Tuning a nanobody against an ArsR-family regulator

The surface covered by this nanobody consists of short helical stretches, the loop between them and a neighbouring strand and loop. It is largely polar, with several arginines among its acidic and hydroxyl-bearing side chains. It belongs to an ArsR-family transcriptional regulator from Serinicoccus hydrothermalis, possibly a single domain of that protein. All structures and binding changes described here were computed, and none was measured.

Target sequence: MMNRLGRAMADPTRSRILMTLLERPAYPAELARDLDLTRSNVSNHLACLRDCGIVVGEPEGRQTRYEITDAHLARALNALVETTLAVDEDAPCLDPACPVQGCCESAGEMR

Starting nanobody: QVQLQESGGGLVQAGGSLRLSCAASGSTDSIIDTGWYRQAPGKEREFVAGIDSRGNTDYADSVKGRFTISRDNDTVYLQMNSLKPEDTAVYYCAAFAPVGDDEYAEEEYWGQGTQVTVSS

Residues are numbered sequentially along each chain, not by an antibody scheme. At the start, the nanobody's CDR1 lay against target T38, R39 and S40, and its CDR2 against target A32 and D36 to N41. CDR3 reached from target Y27, A29 and R39 to R62 and Q63. Each step mutated the working design, the best nanobody so far, and was compared with it.

After D33G, predicted affinity stood below that of the working design. This CDR1 aspartate had packed against target T38 and R39, hydrogen bonding to the S40 side chain and the backbone of R39 and S40. Glycine has no side chain to accept such bonds, which probably explains the loss, although the model could not place the variant reliably.

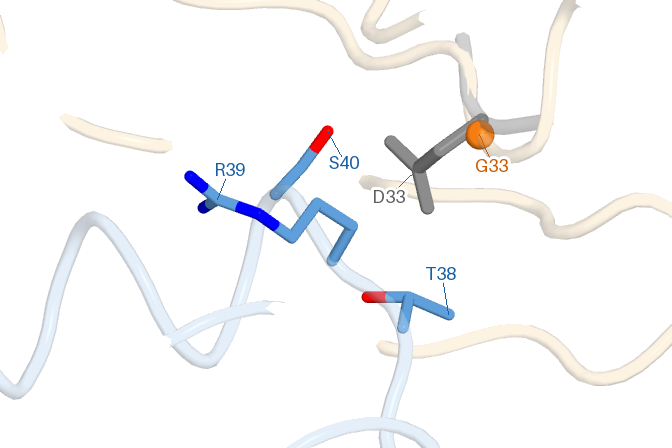
D33G beside target T38, R39 and S40, with the old side chain in gray, the new residue in orange and target residues in blue. The close-ups each come from a single predicted structure, whose polar contacts are dashed; only those that persist from model to model count as bonds in the text.

For D33Y, the binding outlook was strongly negative, again with an uncertain pose. Since both removing and enlarging the side chain fared poorly, the site seems to suit a compact carboxylate facing the target's backbone NH groups. D33 stayed.

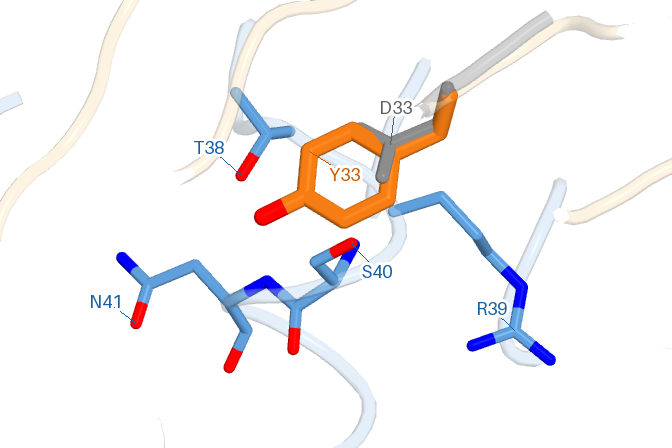
D33Y laid onto the earlier pose, near target T38, R39, S40 and N41.

Given G50F/R54K/D102P, the model expected greatly diminished binding. In CDR2, G50 had only grazed target T38, while R54 had formed a salt bridge with target D36 and hydrogen bonds to the backbone of A32 and L37. D102 in CDR3 had rested on target Q63. Lysine keeps the charge but lacks arginine's spread of donors, phenylalanine adds bulk and proline constrains a loop. With no dependable pose, any of them could have been responsible.

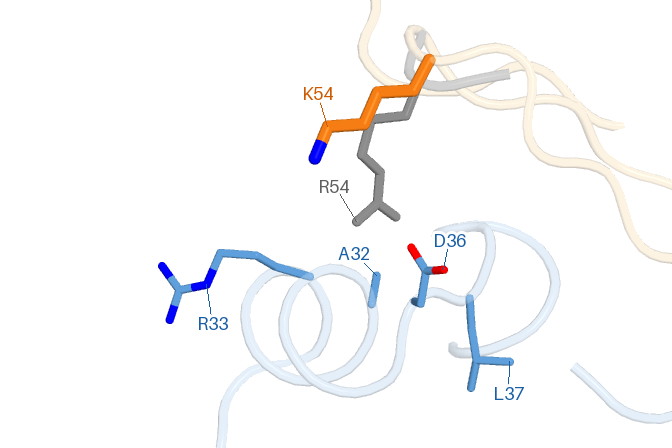
R54K laid onto the earlier pose, near target A32, R33, D36 and L37.

R54H/A105G/E107S left predicted affinity below that of the working design. Histidine is shorter than arginine and mostly neutral, making it an unlikely partner for target D36. The CDR3 mutations removed the methyl group that A105 had set against target R62 and the charge that had paired E107 with it. No clear pose emerged, and these possible costs could not be separated.

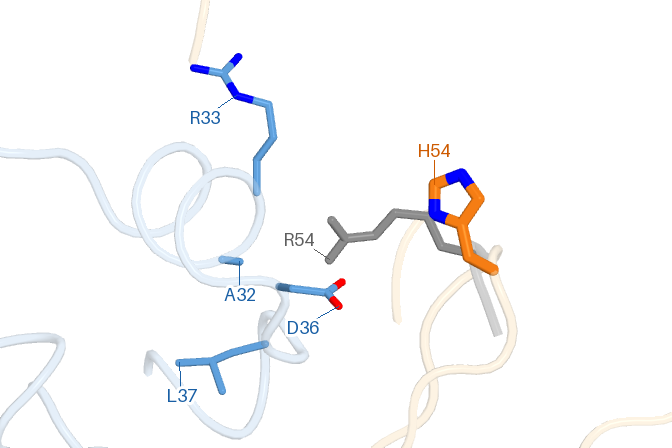
R54H near target A32, R33, D36 and L37.

The outlook for binding with F96E/Y104R was very poor. In CDR3, F96 had leaned on target R39 and S40. Y104 had covered target Y27, A29, E30 and Q63, hydrogen bonding to R33 and, through its backbone, to Q63. Exchanging both rings for charges plausibly sacrificed this packing, but the complex was too uncertain to show it.

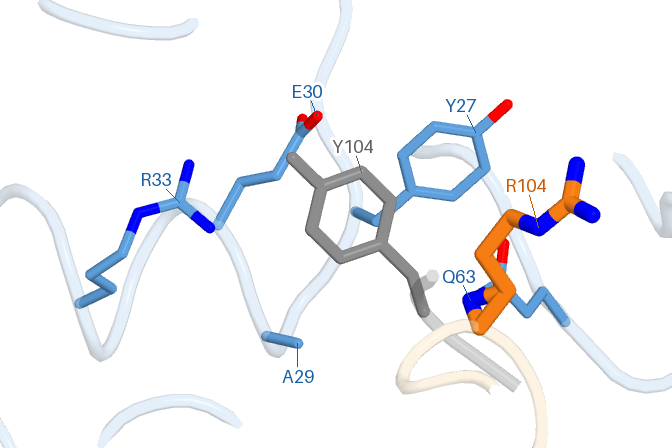
Y104R near target Y27, A29, E30, R33 and Q63.

With P98Y/Y104W/A105S, the model expected improved binding, and this became the working design. P98 had made no lasting contact, whereas Y98 packed against target A29. W104 lay across target Y27, A29, E30 and R33 without tyrosine's hydrogen bonds, and S105 still touched target R62. Nanobody I32 also met target R39, and the backbone of nanobody E103 bonded to target Q63. Broader aromatic coverage may have helped, though the gain belonged to the mutations as a set.

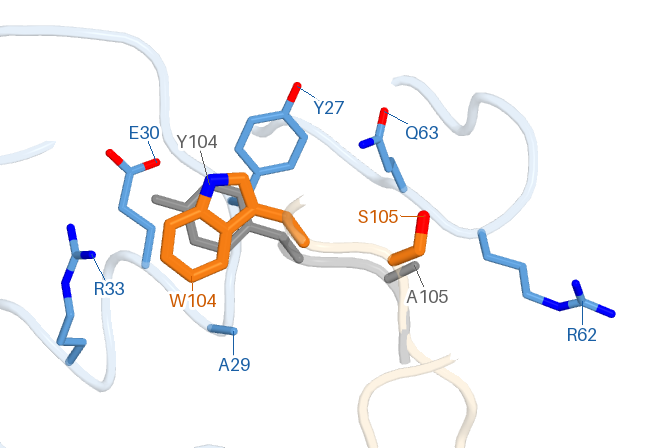
Y104W and A105S near target Y27, A29, E30, R33, R62 and Q63.

F96H raised predicted affinity above that of the working design and was kept. The phenylalanine had by then been touching target R39, S40 and S43, and histidine retained R39 and S40. Nanobody W104 gained contact with target Q63, while E103 lost its bond there. A smaller, more polar ring may suit these polar neighbours, but the contacts did not clearly explain the gain.

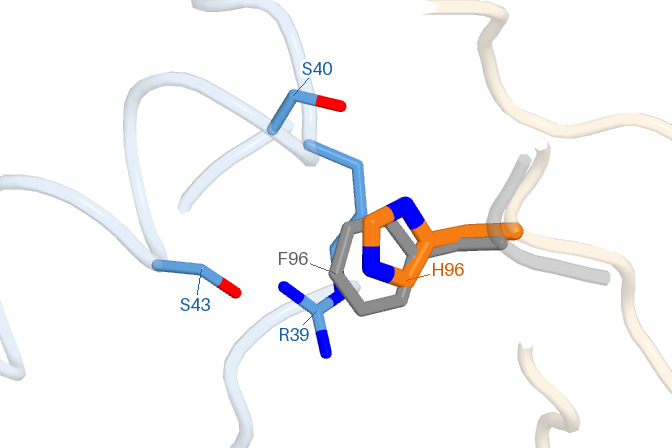
F96H near target R39, S40 and S43.

For D52E/Y98F, the binding outlook was sharply unfavorable, and the pose was unresolved. D52 in CDR2 had packed against target T38, and Y98 against target A29. Both mutations look conservative, one adding a methylene and the other removing a hydroxyl. The longer acid may have crowded CDR2, although this step could not single it out.

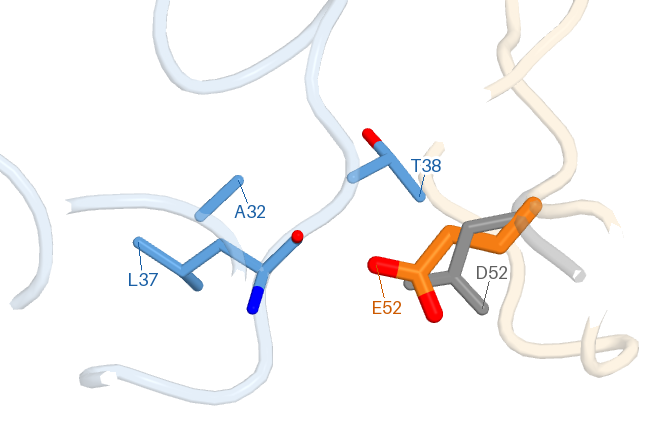
D52E near target A32, L37 and T38.

Given G50D/N56G, the model expected much weaker binding and found no convincing pose. G50D put a charge beside target T38, near the nanobody's already acidic D52 and D58. N56G removed a CDR2 side chain that had lain against target D36. Either repulsion or lost packing could account for the result.

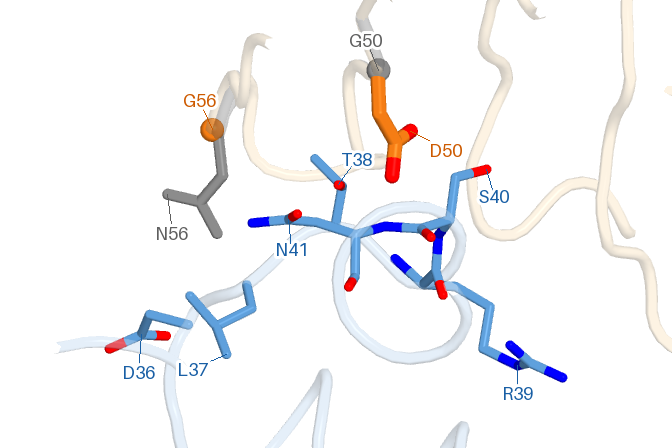
N56G and G50D laid onto the earlier pose, near target D36 to N41.

After N56D, predicted affinity stood far below that of the working design. Where the neutral amide had packed against target D36, a negative charge now faced another, and nanobody R54 lost its hydrogen bond to the backbone of target L37. Asparagine and aspartate are nearly the same shape, so repulsion was the likely cause.

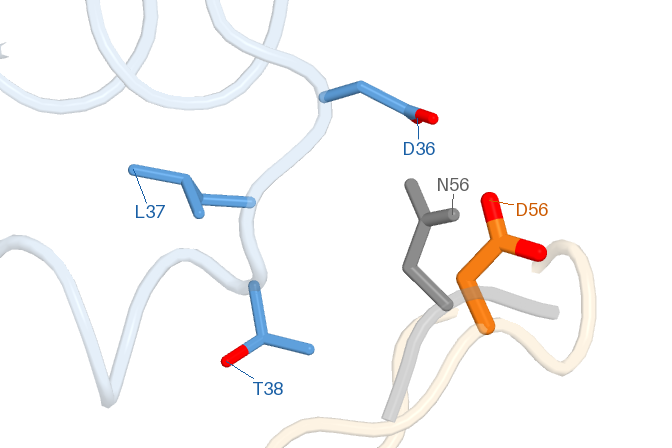
N56D near target D36, L37 and T38.

The binding outlook for E106Y was strongly negative. This CDR3 glutamate had packed against target R39 and formed a salt bridge with it, while its backbone bonded to that of target R62. A bulky, neutral ring cannot replace the charge pair, which probably mattered, though the variant's placement was uncertain.

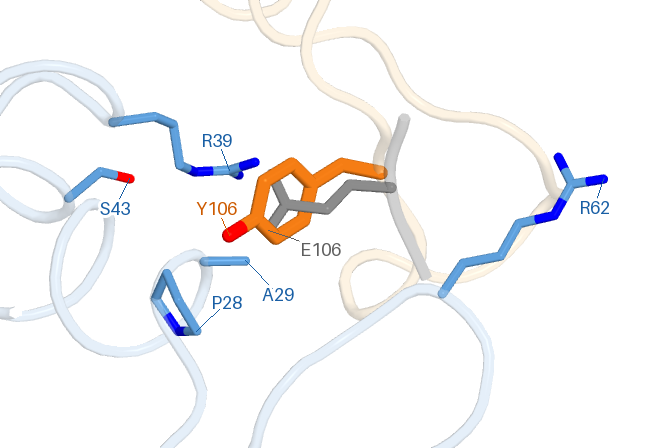
E106Y near target P28, A29, R39, S43 and R62.

With D102S/W104Y, the model expected essentially unaltered binding, so the working design was retained. S102 hydrogen bonded to target Q63, which the aspartate had by then only brushed. Y104 kept target Y27, E30 and Q63 but gave up A29 and R33, and nanobody Y98 also lost target A29. The new bond may have offset the reduced packing, or neither may have mattered much.

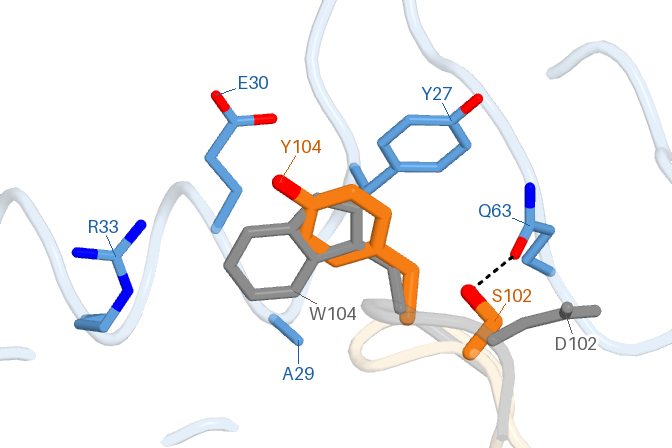
W104Y and D102S near target Y27, A29, E30, R33 and Q63.

G50S/D102G brought predicted affinity above that of the working design, and both mutations were carried forward. Where glycine had hardly reached target T38, S50 packed against it and made a hydrogen bond. G102 remained marginal to target Q63, but the backbone of nanobody S105 gained a bond to that residue. Some packing was lost, between nanobody D33 and target S40 and between framework F47 and target N41 and N44. A small, neutral hydroxyl plausibly fits where phenylalanine and aspartate may not have, though a more flexible CDR3 could also have contributed.

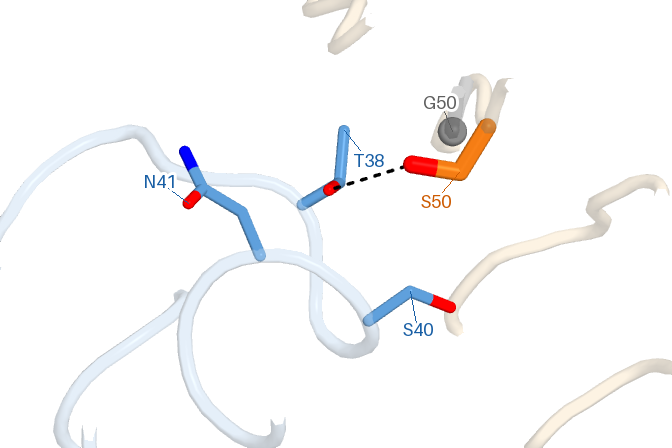
G50S near target T38, S40 and N41.

For D52Q, the binding outlook was very unfavorable. Glutamine still packed against target T38, but its neighbours changed. Nanobody R54 lost its bonds to the backbone of target A32 and L37, and N56 traded packing on target D36 for a hydrogen bond. Together with the earlier D52E variant, this suggests that the short aspartate helps hold CDR2 in position.

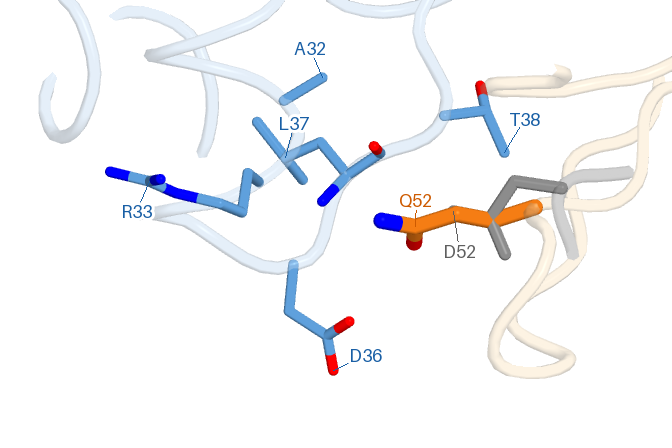
D52Q near target A32, R33, D36, L37 and T38.

Given D101S/W104Y/E106L, the model expected greatly diminished binding, with no trustworthy pose. In CDR3, D101 had formed a salt bridge with target R62, and E106 with target R39. Tyrosine had been tolerated in place of W104 earlier, so the lost acids were the likelier cause, in line with E106Y.

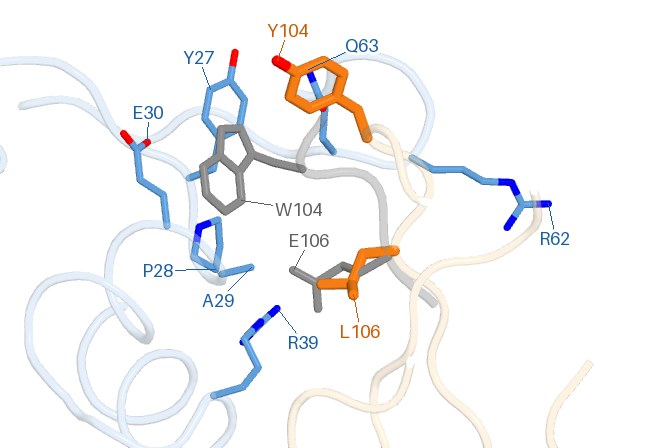
W104Y and E106L laid onto the earlier pose, near target Y27 to E30, R39, R62 and Q63.

After I32K/R54F/D58L, predicted affinity stood far below that of the working design. I32K put a positive charge where CDR1 had touched target R39. R54F removed the side chain that paired with target D36 and bonded to the backbone of A32, R33 and L37, and D58L placed a hydrocarbon by polar target N41. Each was a plausible liability, and the pose was too doubtful to distinguish them.

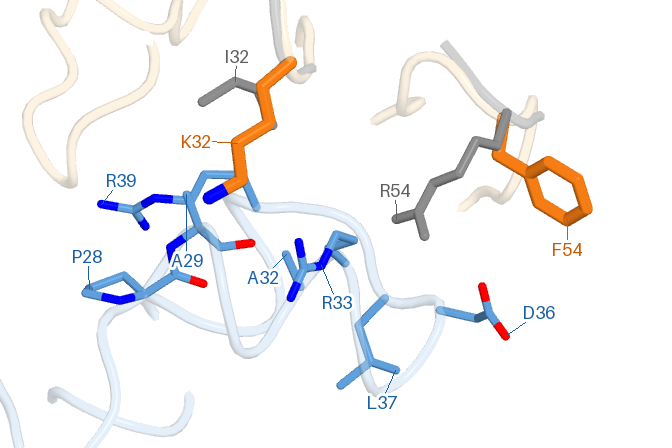
R54F and I32K laid onto the earlier pose, near target A32, R33, D36, L37 and R39.

The best design overall carried G50S/F96H/P98Y/D102G/Y104W/A105S. It was predicted to bind far better than the starting nanobody, with a confidently modelled interface.

Final nanobody: QVQLQESGGGLVQAGGSLRLSCAASGSTDSIIDTGWYRQAPGKEREFVASIDSRGNTDYADSVKGRFTISRDNDTVYLQMNSLKPEDTAVYYCAAHAYVGDGEWSEEEYWGQGTQVTVSS

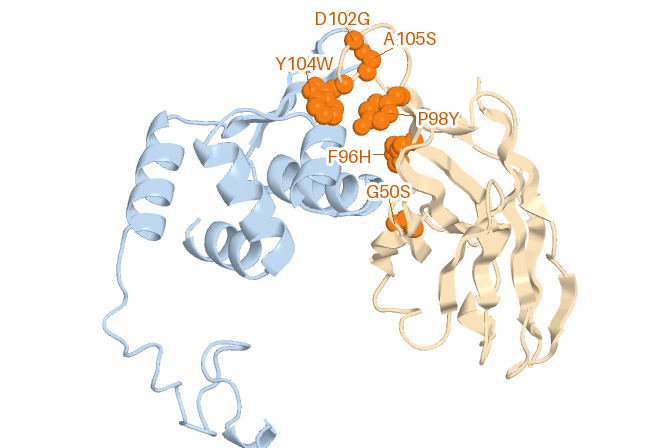
The whole final complex, with the target in pale blue, the nanobody in pale orange and side chains that differ from the start as orange spheres.

Against this target, the predictions favor a polar core in the nanobody: D33 facing target R39 and S40, a short D52 by target T38, a neutral N56 by target D36, and E106 paired with target R39. They also support R54 against target D36 and the nearby backbone, and acidic D101 and E107 against target R62, although those were changed only alongside other positions.

Around that core, they favor histidine over phenylalanine at nanobody position 96. From combined mutations, they point to serine at 50, aromatic rings at 98 and 104 over the surface around target A29, and small residues at 102 and 105. They argue against placing an acid beside target D36, lengthening the side chain at 52, replacing the aspartate at 33, or removing the acids that meet the target's arginines.